Substitutions in a minibinder against Kribbella barstar

The target is barstar (barnase inhibitor) from Kribbella, or possibly one domain of it.

Target sequence: MSYELVFWQQSASQTLDPESIYQELMDERGSVPGLNDIPVDAFLDALVASFPGASREANGASEWLTWVSPTQRAGLEVTWSRHHLRADCRGMSGDNMNRIVNVAIGLGCPLYDPQVGERFAFDGH

The site includes a helix bearing target M97, N98, V101, N102 and I105, strand residues Y3, L111 and F120, and loops near both ends of the chain. The binder has 87 residues and meets this surface mainly through its third helix and the tail after it.

Starting design: MKTLVQKDKNGKVILEMEYEPGKPVDKEKREKIIKAIYKMMKEVGIPITDEAKRIFEEEMSSEELIDTVYALEILQNLQKNGMKPVN

The two are predicted to dock like this:
């Protein structure tokens, strides 16, 4: 089972609905105006701390983060840009997925859950 | 084979079962998953309407029901941390 979590910060000027923003981010062809830079390095450092054994991998210009659980039954693949971070969770429990969500909460990065089409943020974001 | 585990807001296990990803779960497991969904909906404050019951019981695939379990677990965590739906 695969479960996707996407994180981005947006400015008050943003007028697109979250699903439209999500589709634009996944397309990679256009810029998405009205998104703020996210603290990617802090996010990745916190993910590595939360998932011991996670490693950054690269192939040419592409870079991503991977983690496999000690039992090898669960896995995590993370990709990112200046404006978003995407976690692709394979076989992860709700507890493990909430560890990713908790990292984002600590950095003030709102969640978009494409499985239910909902964005979640703190008040005023 | 994978294990589906769902806990309530106090950390008590309310659902634990094995399933094979990509295959439908049997009727008994389906009923256990739906019962856990109802319990979690009550905990996060989502009303359980007759339409929701019909959708869960009659229309959703096994995969969609399992996704709902995870979505409710994440929502419970978001509520504990003050995050809200914003659209």
């Amino acid at each position: 089972m695969s479960y996707e979590l996407v994180f981005w910060q947006q400015s008050a000027s943003q007028t697109l609905d979250p699903e439209s923003i999500y589709q634009e981010l996944m397309d990679e062809r256009g810029s998405v105006p009205g998104l703020n830079d996210i603290p990617v390095d802090a996010f990745l450092d916190a993910l590595v701390a939360s998932f011991p054994g996670a490693s950054r991998e690269a192939n040419g210009a592409s870079e991503w983060l991977t983690w496999v659980s000690p039992t090898q039954r669960a896995g995590l693949e993370v990709t990112w840009s200046r404006h978003h971070l995407r976690a692709d969770c394979r076989g992860m429990s709700g507890d493990n997925m909430n560890r990713i969500v908790n990292v984002a909460i600590g950095l003030g990065c709102p969640l978009y859950d494409p499985q239910v089409g909902e964005r979640f943020a703190f008040d005023g974001h | 084979m994978k294990t589906l585990v769902q806990k309530d807001k106090n950390g008590k296990v309310i659902l634990e079962m094995e399933y094979e990803p990509g295959k439908p779960v049997d009727k008994e497991k389906r009923e256990k998953i739906i019962k856990a969904i109802y319990k979690m909906m009550k905990e996060v404050g989502i009303p359980i309407t007759d339409e929701a019951k019909r959708i869960f019981e009659e229309e959703m695939s096994s995969e969609e029901l399992i996704d709902t379990v995870y979505a409710l677990e994440i929502l419970q965590n978001l509520q504990k941390n003050g995050m809200k739906p914003v659209n």

All structures and outcomes here are computed; no binder was made or measured. Each trial modifies the parent, meaning the best design so far.

Trial 1 is E to S at position 73, in the third helix. The glutamate rests on target G94, near the like charge of D95. The prediction is essentially unchanged, and the parent stays. Serine hydrogen-bonds to target N98 and removes the repulsion, but losing the G94 contact may offset this.

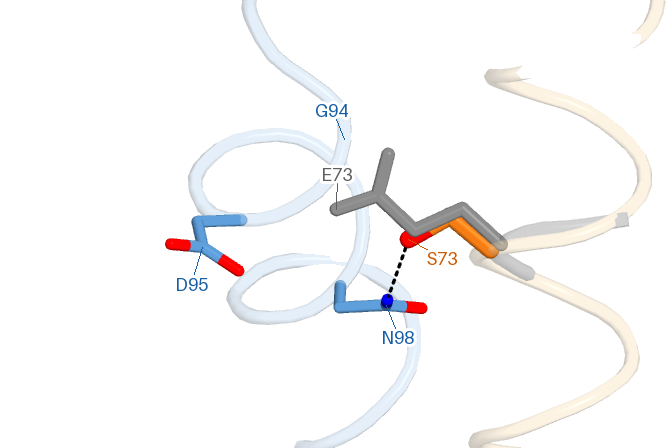
E to S at position 73, with the old side chain gray, the new one orange, and target G94, D95 and N98 blue. Each close-up shows one of several predicted models, with close polar atoms joined by dashes; the text counts only contacts that most of the models share.

Trial 2 is N to W at position 81, where the asparagine lies against target I105. The variant comes out level and is not kept. Tryptophan retains I105 and adds packing and a hydrogen bond with target N102, so there seems to be room for bulk but little reward.

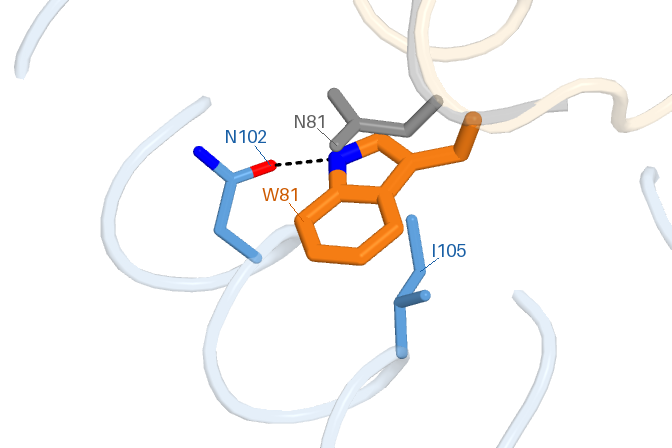
N to W at position 81, beside target N102 and I105.

Trial 3 combines M to E at position 83 with K to R at position 84, both in the tail. The methionine sits among target I105, P110, A121 and F122, while the lysine bonds to A121 backbone to backbone and forms a salt bridge with D123. The calculation strongly disfavors the pair and finds no reliable binding arrangement. Charge in a nonpolar pocket is the likelier cause, though the substitutions are not separated.

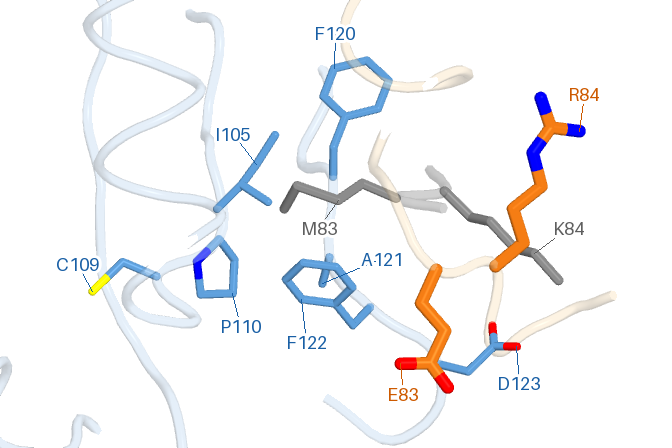
M to E at position 83 and K to R at position 84, overlaid on the parent's pose near target I105, F122 and D123.

Trial 4 is N to Y at position 87, the binder's last residue, which touches target P18. Neither version is favored, so asparagine stays. Tyrosine makes no lasting contact with the target, suggesting that the tip of the tail contributes little.

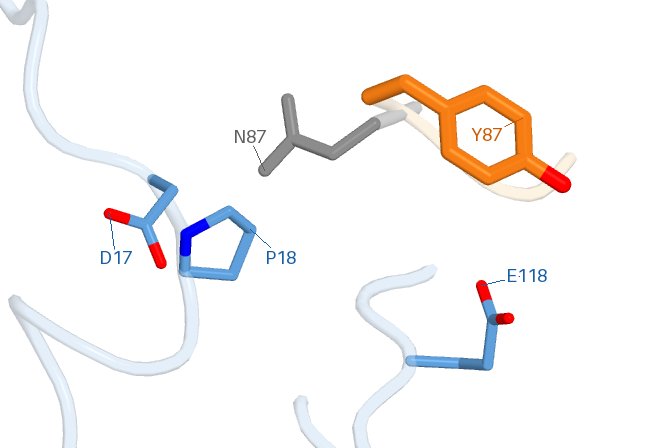
N to Y at position 87, near target D17, P18 and E118.

Trial 5 is L to K at position 78, where the helix presses leucine against target V101, L111 and F120. This variant is expected to be a much weaker binder. Its placement becomes uncertain, probably because burying a charge in that hydrophobic patch is costly.

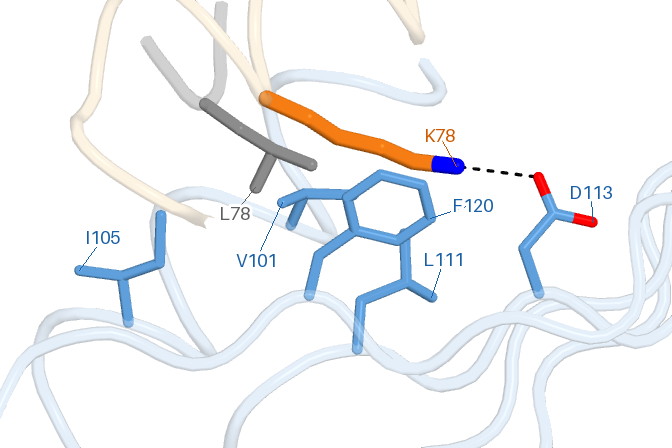
L to K at position 78, among target V101, L111 and F120.

Trial 6 makes L to W at position 78, on the same patch, and V to A at position 86. The valine touches target R119 and A121 and hydrogen-bonds to the R119 backbone. The pair comes out far behind in the prediction, without a dependable pose. Tryptophan may be too large, and alanine may give up useful packing; either could be responsible.

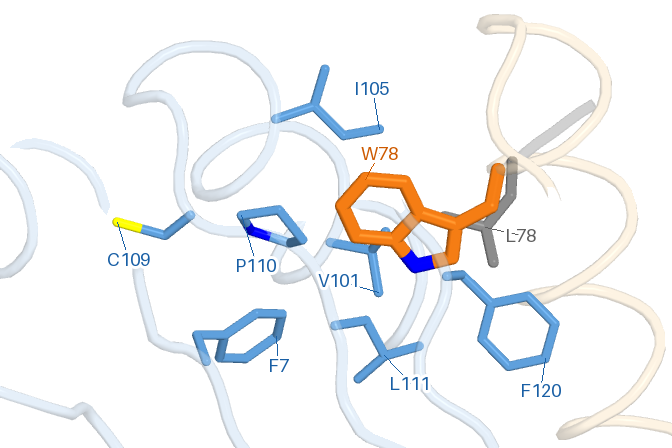
L to W at position 78, among target V101, I105, L111 and F120.

Trial 7 is N to D at position 81, again replacing the asparagine against target I105. The calculation heavily disfavors it and cannot place the binder with confidence. Since the much larger tryptophan is tolerated, the likely problem is negative charge beside a nonpolar side chain.

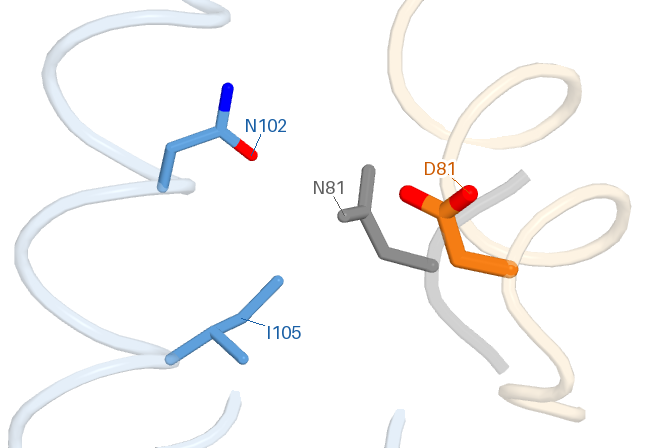
N to D at position 81, beside target N102 and I105.

Trial 8 is K to Y at position 84, whose lysine engages target A121 and D123. The prediction shows no real difference, and the starting design remains the parent. The backbone bond to A121 survives while the salt bridge goes, suggesting that the charge pair is dispensable.

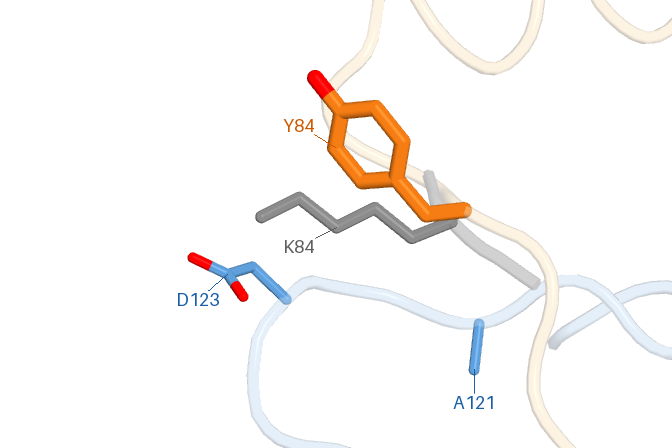
K to Y at position 84, with target A121 and D123.

Trial 9 is K to E at position 2, in the binder's first strand, where lysine only grazes target M1, R73 and G91. The variant is expected to be a much stronger binder and becomes the parent. Glutamate lies against target M1 and hydrogen-bonds to its backbone. Reversing the charge may also relieve repulsion from target R73.

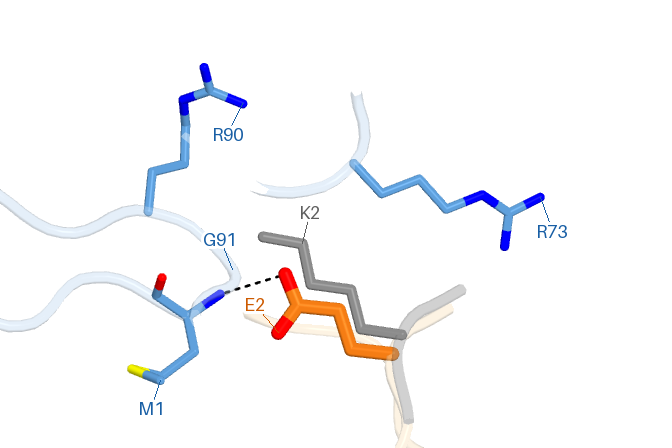
K to E at position 2, near target M1, R73, R90 and G91.

Trial 10 repeats E to S at position 73 on the new parent, whose glutamate still sits by target G94 and D95. It comes out behind in the prediction. Serine again bonds to target N98, but other binder residues lose touch with target P110, Q115 and V116. A shift in seating may cost more than the contacts gained at target M1 and S93 return.

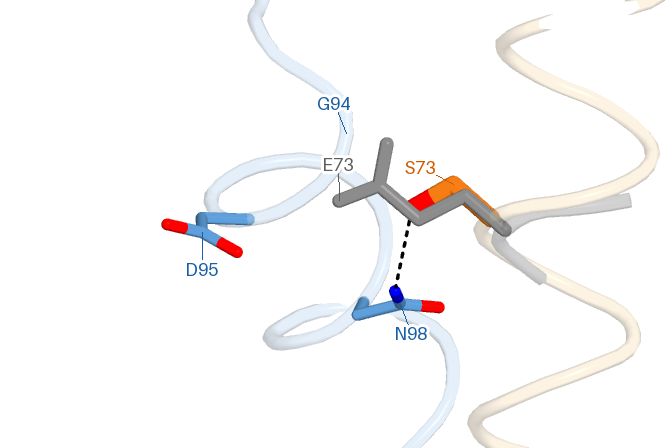
E to S at position 73, with target G94, D95 and N98.

Trial 11 is M to D at position 83, in the pocket of target I105, P110, A121 and F122. Much weaker binding is predicted, and no trustworthy pose emerges. Aspartate is short and charged, so it probably cannot replace methionine's nonpolar packing. This supports the reading of trial 3.

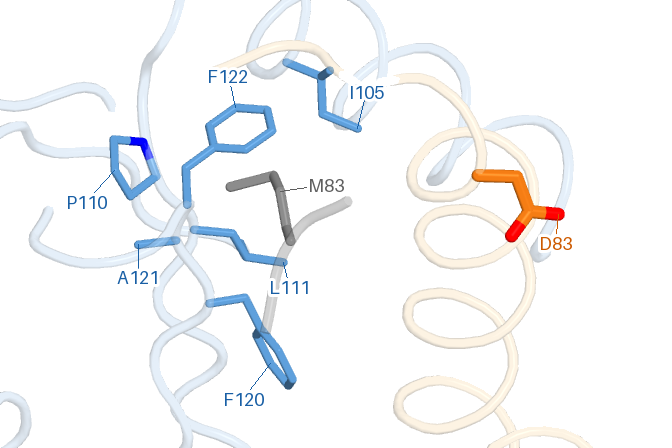
M to D at position 83, overlaid on the parent's pose among target I105, P110, A121 and F122.

Trial 12 pairs E to F at position 2 with E to Q at position 73. The first glutamate bonds to target M1, and the second rests on target G94. The calculation disfavors the pair. Phenylalanine touches target M1 and G91, while glutamine hydrogen-bonds to target G94 and N98. Losing the hydrogen bond and charge at position 2 may be the cost, but the glutamine could contribute too.

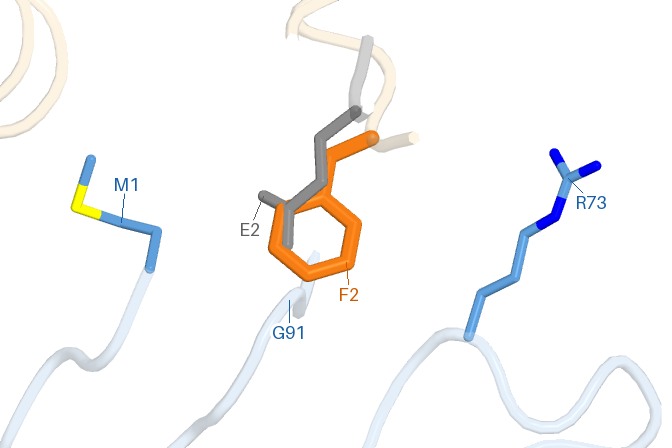
E to F at position 2, near target M1, R73 and G91.

Trial 13 is D to Q at position 67, a helix residue lying against target Y3 and Q115. It comes out ahead in the prediction and is carried forward. Glutamine keeps the same partners, and contacts elsewhere are both gained and lost, so they offer no clear explanation. A longer, neutral side chain may sit more comfortably beside the tyrosine ring.

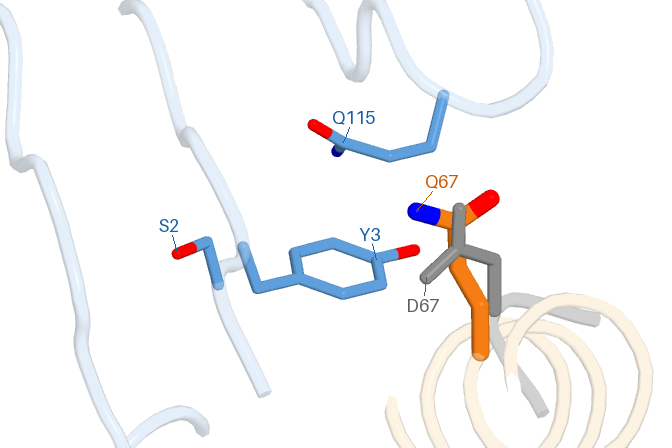
D to Q at position 67, with target S2, Y3 and Q115.

Trial 14 returns to E to S at position 73. The glutamate, still by target G94 and D95, now also has a backbone hydrogen bond to N98. The prediction is about even, and the parent stands. Serine adds a side-chain bond to target N98, which again seems insufficient for a gain.

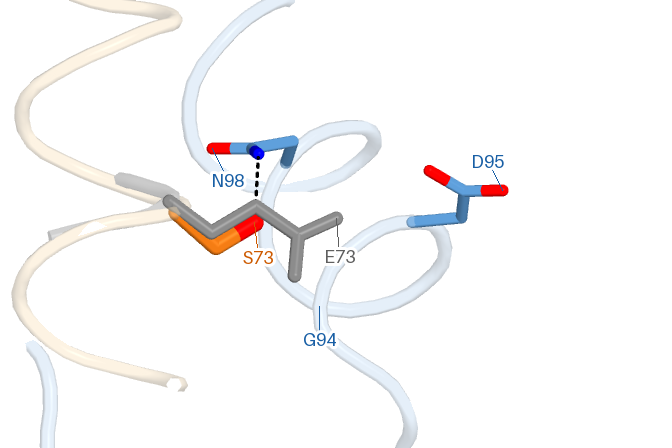
E to S at position 73, beside target G94, D95 and N98.

Trial 15 combines Y to L at position 70 with E to S at position 73. The tyrosine spreads over target M1, Y3, S93, G94 and M97, and the glutamate sits as before. The calculation favors this pair, which becomes the parent. Leucine keeps target M1, Y3 and M97, and serine bonds to N98. Binder I74 now reaches target M97, and binder E18 forms a salt bridge with target R73. Serine alone made no difference on this parent, so the gain probably depends on leucine, alone or with serine, perhaps because it lets the helix settle closer.

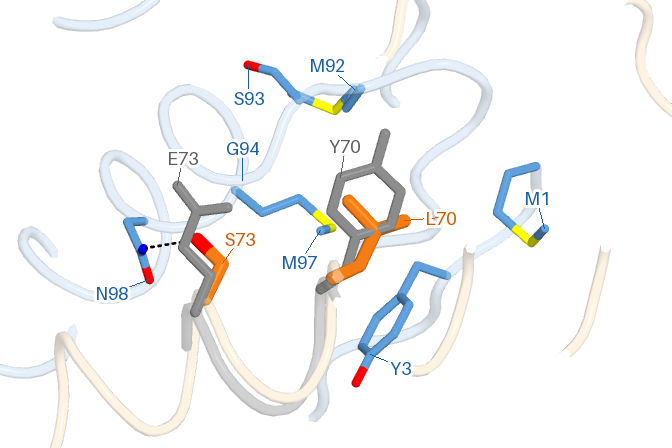
Y to L at position 70 and E to S at position 73, with target M1, Y3, G94, M97 and N98.

Trial 16 makes E to Q at position 63, which touches target M1, and K to V at position 84, which engages target A121 and D123. Predicted binding is about the same, and neither is kept. Glutamine still touches M1, and valine preserves the backbone bond without the salt bridge, again suggesting that position 84 works through its main chain.

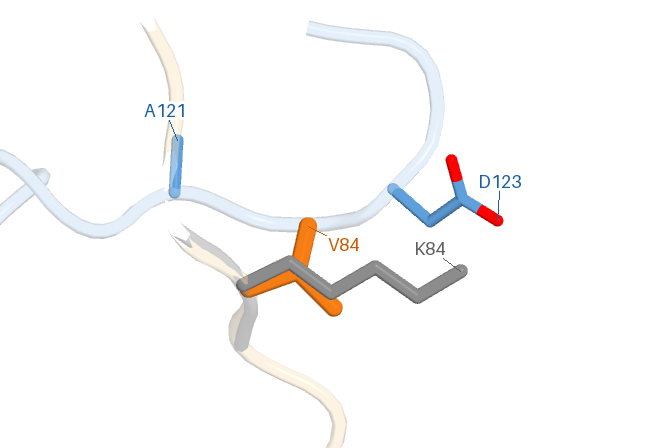
K to V at position 84, with target A121 and D123.

Trial 17 is L to H at position 70, where leucine meets target M1, Y3 and M97. The variant is expected to be a weaker binder. Histidine loses target M1, and the links from binder E18 to target R73 and binder I74 to target M97 disappear. Like tyrosine, this more polar, flat ring probably fits less well than leucine.

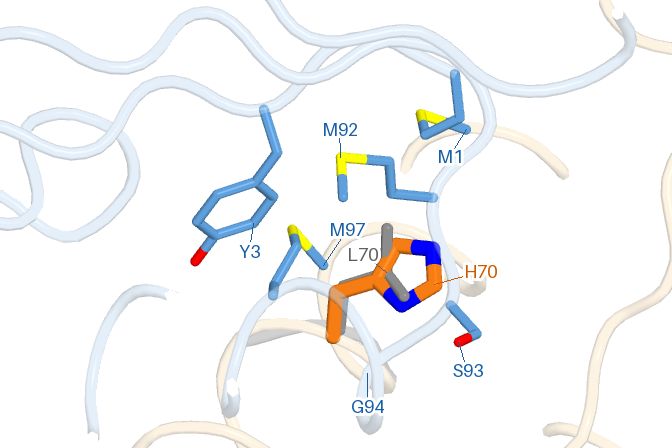
L to H at position 70, among target M1, Y3 and M97.

Trial 18 is A to S at position 71, where alanine touches target Y3. The calculation has no clear preference, so alanine stays. Serine hydrogen-bonds to Y3, while binder K84 loses its salt bridge to target D123. The new bond may only repay the cost of taking a hydroxyl out of water.

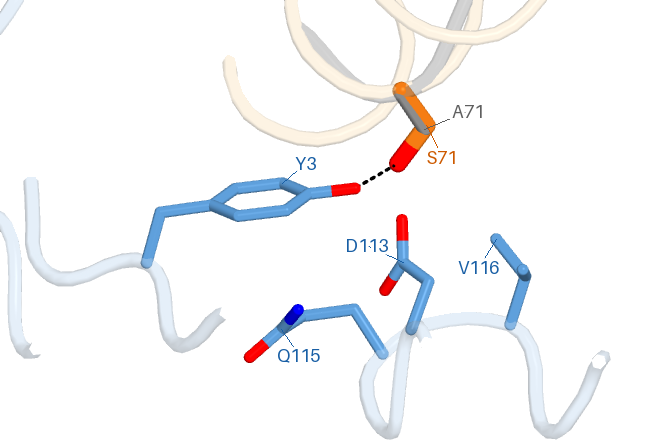
A to S at position 71, near target Y3, D113, Q115 and V116.

The best design overall comes from trial 15 and is far ahead of the start in the prediction, with a confidently modelled interface. It carries K to E at position 2, D to Q at position 67, Y to L at position 70 and E to S at position 73.

Final design: METLVQKDKNGKVILEMEYEPGKPVDKEKREKIIKAIYKMMKEVGIPITDEAKRIFEEEMSSEELIQTVLALSILQNLQKNGMKPVN

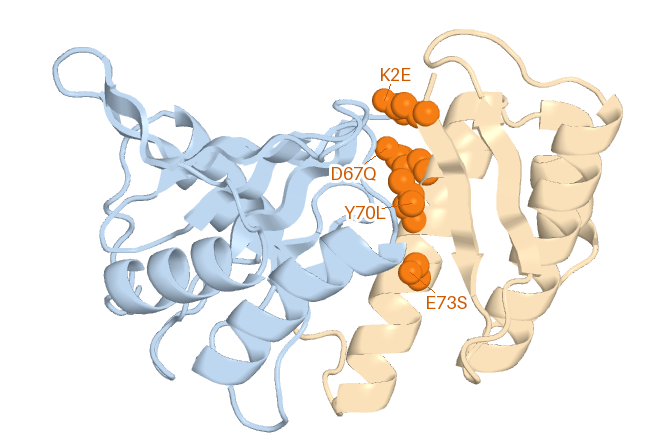
The final complex, with the target pale blue, the binder pale orange and side chains that differ from the start as orange spheres.

Against this target, the predictions favor a nonpolar core: binder L70 and I74 on target Y3 and M97, binder L75 and L78 around target F120, and binder M83 between target I105 and F122. Polar contacts surround it, with binder N77 bonding to target N98 and N102, and the backbone at positions 84 and 86 pairing with target A121 and R119. Glutamate is favored at position 2, glutamine over aspartate at 67, and leucine over tyrosine or histidine at 70. Serine at 73 is part of a gain only alongside that leucine.

Binder positions 63, 71, 84 and 87 can vary with little predicted effect. The predictions argue most strongly against lysine at 78 and acidic residues at 81 or 83, all of which put charge against hydrophobic surface, and against combining tryptophan at 78 with alanine at 86.